Side-chain replacements in an antibody against a DUF736 protein

How does an antibody grip a surface whose charged side chains are already comfortable in water? This site on a DUF736 domain-containing protein from Alphaproteobacteria combines acidic loops with strands bearing both charged and nonpolar residues, and any contact must repay the cost of displacing that water. All structures and outcomes here come from computer prediction, and none has been measured.

Target sequence: MAIIGTFTKNENGSGFSGSVKTLTLNVKARFVPTEGESERGPDYRIFAGAAVECGAAWKKIARETQREYLSVKLDDPTLLAPIYASLFEAEDGESFNLLWSRRNSD

Starting antibody Fv: VH: QVQLVQSGAEVKKPGASVKVSCKASGYTFTDQQINWVRQAPRQGLEWMGMIKPKDGSTRYAQKFKDRVTMTRDTSTSTVYMELSSLRSEDTAVYYCARKSGGISGRYTMYWGQGTLVTVSS VL: DIVMTQTPLSLSVTPGQPASISCRSSESLLDEFGGSRLYWYLHKPGQPPQLLIYLVSSLASGVPDRFSGSGSGTDFTLKISRVEAEDVGVYYCMQRREYSRTFGGGTKVEIK

The two are predicted to dock like this:
Amino acid sequence: MAIIGTFTKNENGSGFSGSVKTLTLNVKARFVPTEGESERGPDYRIFAGAAVECGAAWKKIARETQREYLSVKLDDPTLLAPIYASLFEAEDGESFNLLWSRRNSD
Amino acid sequence: QVQLVQSGAEVKKPGASVKVSCKASGYTFTDQQINWVRQAPRQGLEWMGMIKPKDGSTRYAQKFKDRVTMTRDTSTSTVYMELSSLRSEDTAVYYCARKSGGISGRYTMYWGQGTLVTVSS
Amino acid sequence: DIVMTQTPLSLSVTPGQPASISCRSSESLLDEFGGSRLYWYLHKPGQPPQLLIYLVSSLASGVPDRFSGSGSGTDFTLKISRVEAEDVGVYYCMQRREYSRTFGGGTKVEIK
């Protein structure tokens, strides 16, 4: 697993703001709540920079630990493949780490 | 639920050391750092430092770095704060605490009940 | 070592009246995303400190909406719209712009 981003909550729980950093990415990003736009849609849409929508996130519960997290998909025409990651609360209780591992879907 | 239970009050003489314990329960001990904060009558609240229970790593406030040592015992889910070379101005209530935001919730704090350390000749 | 300065040192308030507490930092608390790393705590005698407000203006869990915070950069304000008896205690601002947190000197709030 690798940390590819660090985020903090926005004011009043309106999402998250932070950055994504890999060998080829170094962008500021925002998780914007969808407010239940669809029963089966994502809980957040993800934007890079001012207005580039580049992903989505879904609330999940980790089965083994019972920890709440976000399942994150980042995708953009300039990426060779979608980036799948998870957003978990960091040890400081203030920030959130975007964790990546190379996994296929089950 | 989440609880932090501290050791009892202590009376010490100047120059001695004190070691305060903080036992965590209701969550996975290694998931969250524990902070130590004291409240002294003249100084108010002061952050002393923190420990990460997972690997035992620490960060100390500059004011205390020469006199404070924080440790943990993962088998008992307990952190310890030891303050040496005590002075009268170290008389305070010492608290352990952790913060949690969660994905969906607002930020909150969990505190130990506090440990009064009195330093008197 | 960011210095946090609170005013006033104490405040005596008639029940039901508003209260306002000021906090200034020696350095800007703005992070790289435009938020200020400023927090408010209440410490009541005989109890642990309580987080009231995080990131300038956001209420912590369980905190009533009569509390509000505002400010940016170096100047911050905590307001209580209607002071109640349970609000008595010492209020502290705290910065986390640096990993080493520092608190203000405190503002004691009492009921007349």

Antibody residues carry HC for heavy chain or LC for light chain, numbered sequentially along each. Residues without a prefix are the target's. The parent is the best design so far.

1. Which direction does predicted binding move with LC G35->N? Upward. The glycine in CDR-L1 has no stable contact with the target, whereas asparagine hydrogen-bonds to N10. That pairing of neutral amides seems to outweigh the loss of the HC Q32 and HC K52 contacts with E91. This design becomes the parent.

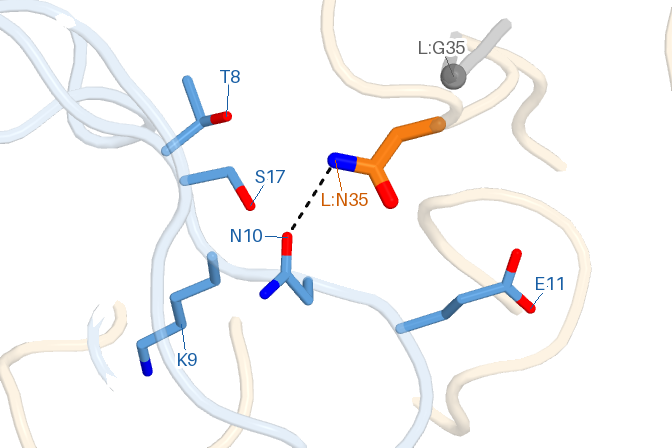
LC G35->N near target N10 and E11, with the old residue gray, the new one orange and target residues blue. Throughout, dashed lines are the polar contacts of just the one model drawn; some don't hold up in repeat predictions, and the text doesn't count them.

2. What does HC Q33->K / LC R96->S do to the interaction? It loosens the modelled interaction, so the parent stays. HC K33 keeps the backbone hydrogen bond with E91 but rests against that residue instead of D92. In CDR-L3, serine reduces a salt bridge with E94 to a hydrogen bond, and elsewhere LC N35 lets go of N10. The lost charge pair may matter, but the replacements cannot be judged separately.

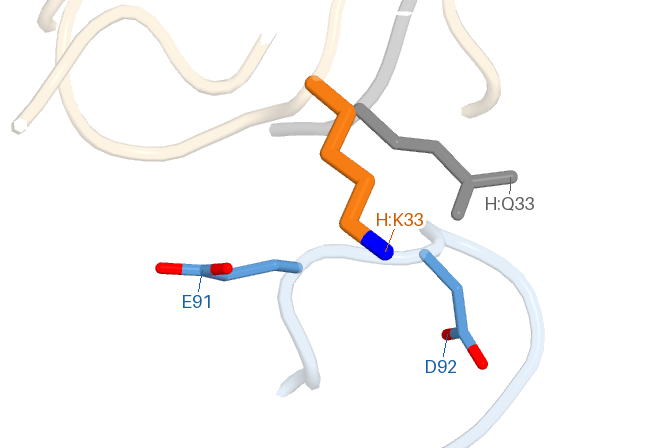
HC Q33->K beside target E91 and D92.

3. Relative to the parent, is the LC R37->E design a tighter or a looser binder? Far looser, by prediction. The CDR-L1 arginine forms a salt bridge with E94, and glutamate would set one negative charge against another. Repulsion is the likely cause, though this design yields no reliable bound structure to inspect.

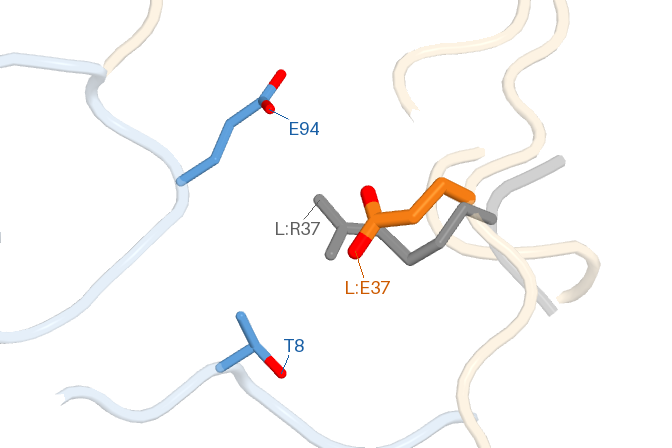
LC R37->E with target T8 and E94.

4. If HC D31->L is introduced, is binding predicted to drop? No, it is predicted to stay about level. The CDR-H1 aspartate only grazes R67 and E91, while leucine lies against R67. Polar contacts to K59 and D92 appear elsewhere and the bond to N10 disappears, so gains and losses may cancel. The parent keeps its aspartate.

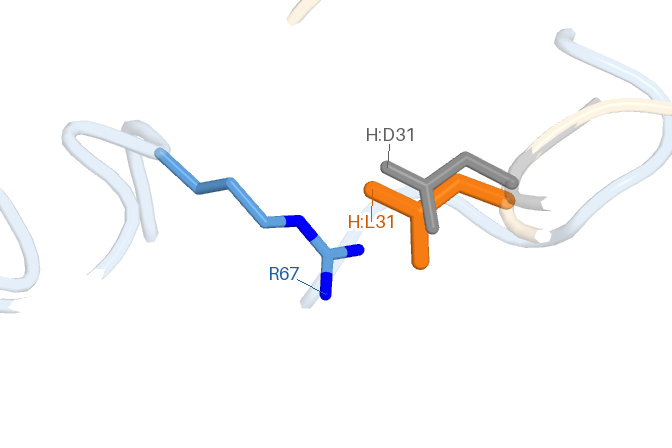
HC D31->L next to target R67.

5. Which way does binding go with HC I103->N? Sharply downward, in the prediction. This CDR-H3 isoleucine nestles among F16, E68, Y69, L70 and F96, a largely nonpolar patch on the strands. Asparagine gives no dependable docked arrangement, probably because its amide gives up water without finding good partners there. Isoleucine stays.

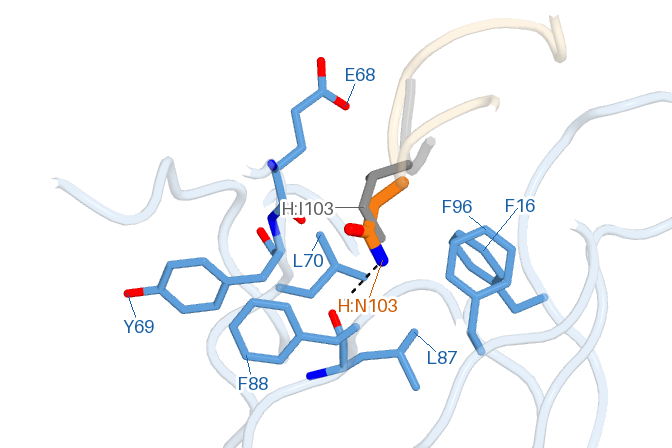
HC I103->N among target F16, Y69, L70 and F96.

6. What effect does HC I103->E have on the interaction? It is predicted to loosen it greatly. The isoleucine's contacts again give way to a complex that cannot be placed with confidence. Burying a carboxylate against phenylalanine and leucine is costly, and nearby E68 may add repulsion. The parent is unchanged.

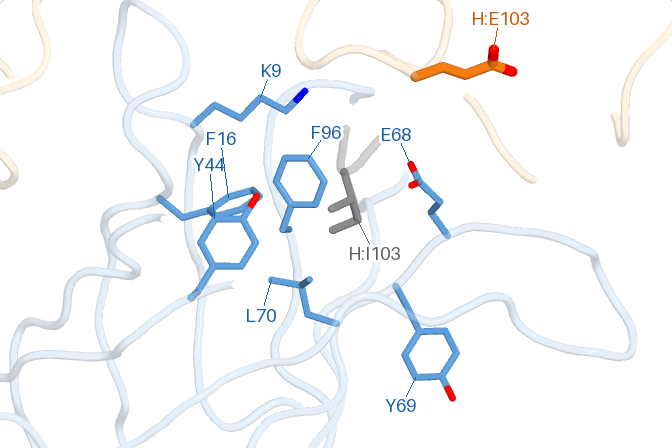
HC I103->E laid onto the parent's pose, with target F16, E68, L70 and F96.

7. Does HC S104->R / LC E32->D bind more tightly or more loosely than the parent? More loosely, as computed, and neither replacement is kept. The serine hydrogen-bonds to E68 through both backbone and side chain; arginine instead leans on E68 and K59, bringing its positive charge near the lysine's. The shorter LC D32 loses the backbone hydrogen bond to K28. Either change could be responsible.

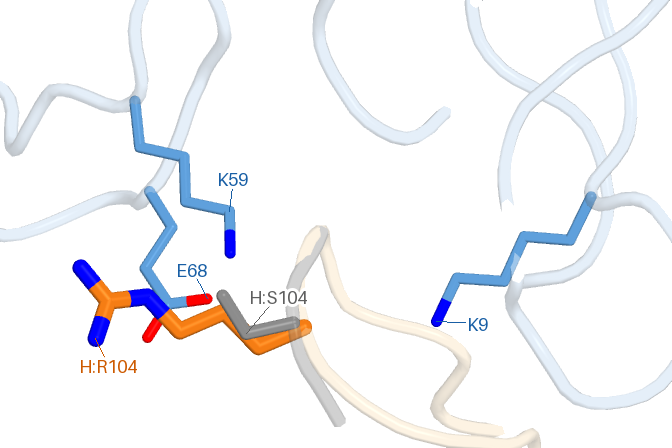
HC S104->R near target K9, K59 and E68.

8. Suppose HC K99->L is made: is binding expected to fall? No, it is expected to rise. Leucine gives up the lysine's salt bridge with E94 but still sits against G93 and E94, and HC G101 gains backbone hydrogen bonds to K9 and G93. With light-chain arginines already pairing with E94, a nonpolar residue may fill this space at a lower cost in lost hydration. This design is the new parent.

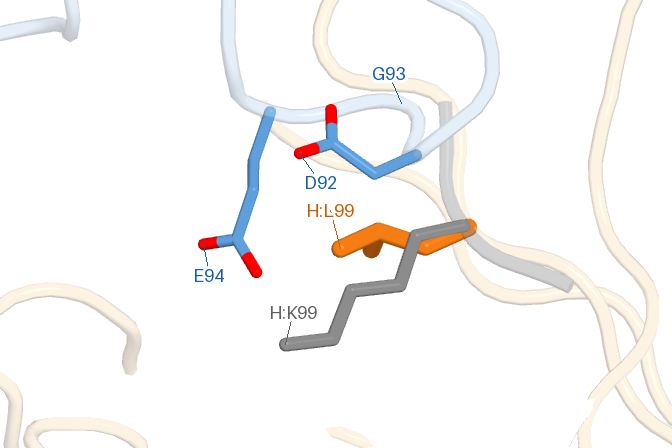
HC K99->L alongside target D92, G93 and E94.

9. Where does predicted binding move with LC Y39->F? Nowhere much; it stays flat. Removing the hydroxyl removes a hydrogen bond to E94, and HC L99 also slips off that residue. The bond apparently adds little on balance, perhaps because E94 has other partners. Tyrosine is retained.

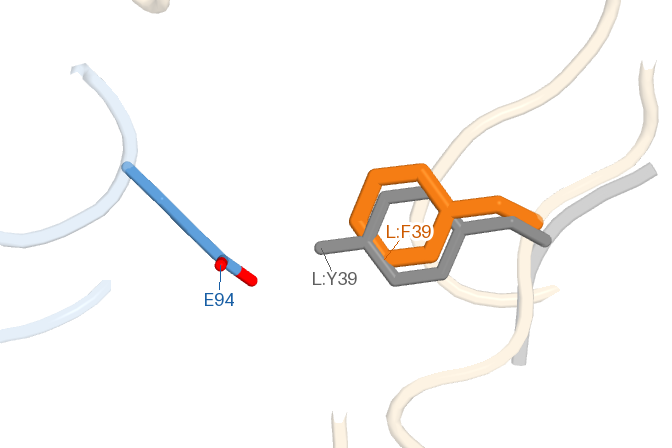
LC Y39->F beside target E94.

10. What does LC V56->A do to the hold on the target? It weakens the predicted hold. The CDR-L2 valine rests on E11, while the smaller alanine makes no lasting contact. LC N35 also loses its bonds to N10 and E11, suggesting that valine helps seat this target loop. New CDR-H3 hydrogen bonds do not appear to compensate, and valine stays.

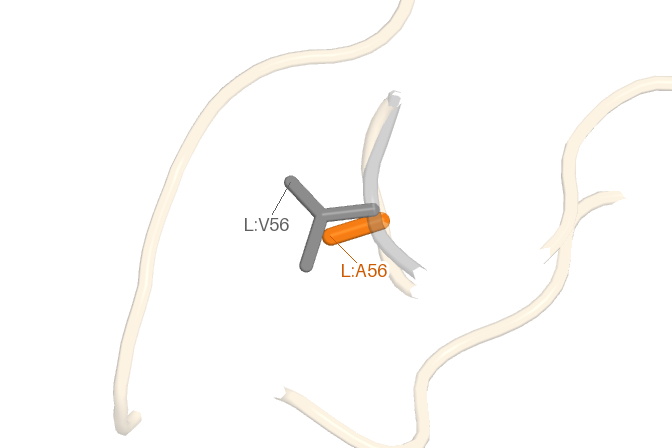
LC V56->A, with the parent laid onto the new pose and no target residue close enough to draw.

11. Compared with the parent, is HC Q32->Y / HC K52->S tighter or looser? Tighter, by prediction. Tyrosine preserves the glutamine's hydrogen bond to E89 and adds close contact with E89, E91 and G93. In CDR-H2, serine hydrogen-bonds to E91, which the parent's lysine only lies against. Broader coverage and the new polar bond could each help, and the pair is carried forward together.

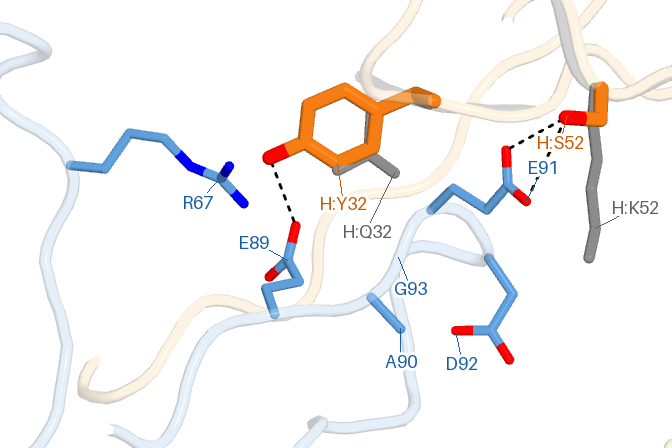
HC Q32->Y / HC K52->S around target E89, E91 and G93.

12. With HC I103->M in place, is binding predicted to drop? Yes, it is. Methionine touches the same patch as isoleucine and also reaches L87, but neighboring HC S104 loses its backbone bond to E68. The longer, more flexible chain may fit less well than a compact branched one despite being nonpolar. The parent stands.

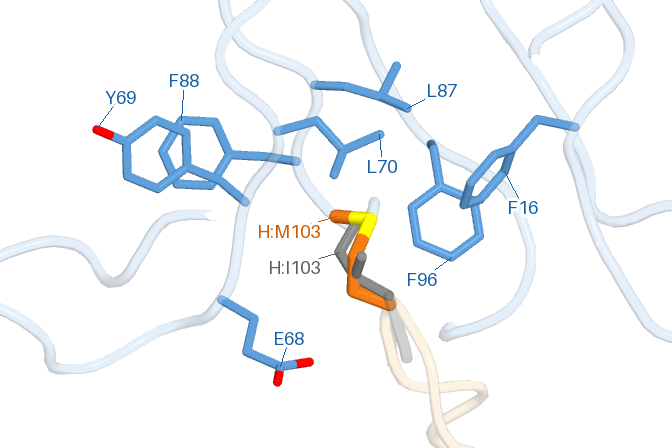
HC I103->M amid target F16, L70, L87 and F96.

13. In which direction does HC Y32->I / LC R37->K shift binding? Downward, as modelled, and neither is adopted. Isoleucine touches E91 but lacks the tyrosine's contacts with E89 and G93, and HC G102 loses its backbone bond to E89. Lysine maintains the salt bridge with E94. The contacts point toward the missing tyrosine, although a cost from lysine cannot be excluded.

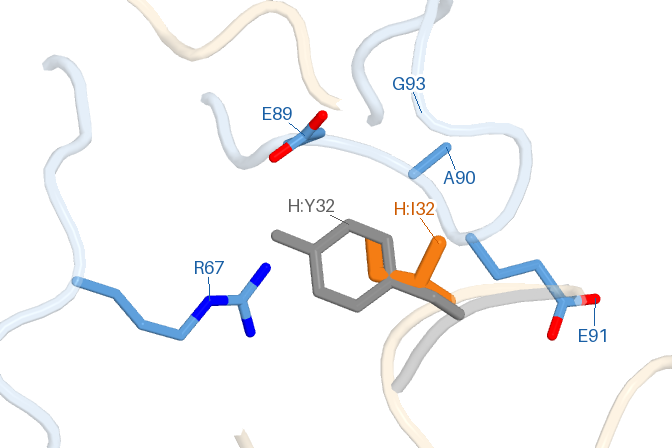
HC Y32->I near target E89, E91 and G93.

14. How does LC S100->P affect the interaction? Not notably; the predicted interaction holds. Neither serine nor proline makes a persistent target contact from this CDR-L3 position. Contacts shift elsewhere, including a new salt bridge from LC R101 to E94, without evident net benefit. Serine remains.

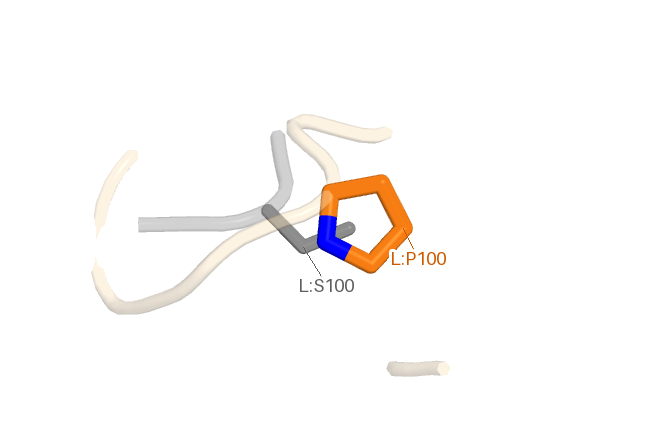
LC S100->P, with no target residue near enough to show.

15. Assuming HC G105->W is introduced, is binding expected to decline? Yes, steeply, so glycine is kept. The backbone hydrogen bond to K9 survives, but LC L55 loses contact with K9 and LC N35 with N10. These losses hardly explain so large a drop; the bulky ring may crowd the interface, or CDR-H3 may need glycine's backbone freedom.

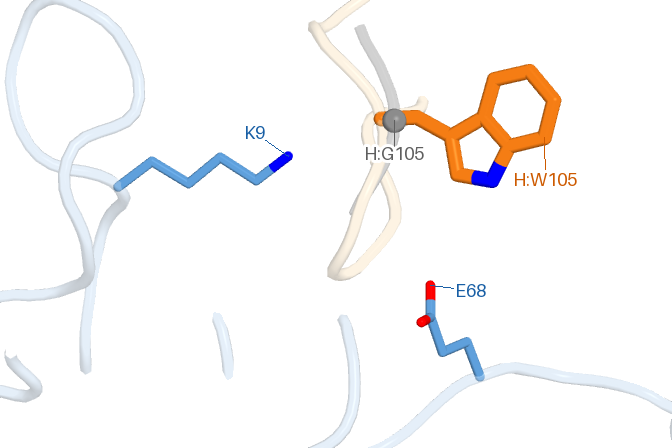
HC G105->W with target K9 and E68.

The best overall is design 11, which carries HC Q32->Y / HC K52->S / HC K99->L / LC G35->N. It is predicted to bind far better than the starting antibody, with moderate confidence in the modelled interface.

Its sequence: VH: QVQLVQSGAEVKKPGASVKVSCKASGYTFTDYQINWVRQAPRQGLEWMGMISPKDGSTRYAQKFKDRVTMTRDTSTSTVYMELSSLRSEDTAVYYCARLSGGISGRYTMYWGQGTLVTVSS VL: DIVMTQTPLSLSVTPGQPASISCRSSESLLDEFGNSRLYWYLHKPGQPPQLLIYLVSSLASGVPDRFSGSGSGTDFTLKISRVEAEDVGVYYCMQRREYSRTFGGGTKVEIK

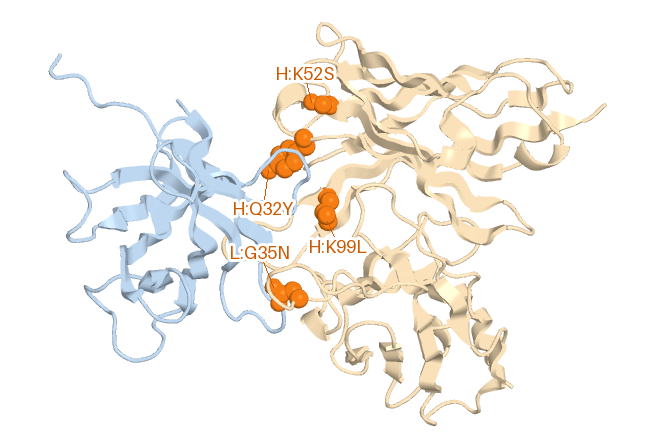
The whole final complex, with the target pale blue, the antibody pale orange and side chains that differ from the start as orange spheres.

What does this target want from a binder? The predictions favor a compact, branched nonpolar residue, isoleucine, at HC 103 against F16, Y69, L70 and F96, and a positive charge at LC 37 facing E94. Yet the acidic loop does not reward positive charge everywhere: leucine outperforms lysine at HC 99, and tyrosine at HC 32 with serine at HC 52 is favored as a pair around E89 and E91. At N10 and E11, the preference is for asparagine at LC 35 and valine at LC 56.

The predictions weigh most heavily against polar or acidic residues at HC 103, an acid at LC 37 and a bulky ring at HC 105. They also favor keeping HC S104 and LC R96, though that evidence comes only from paired replacements.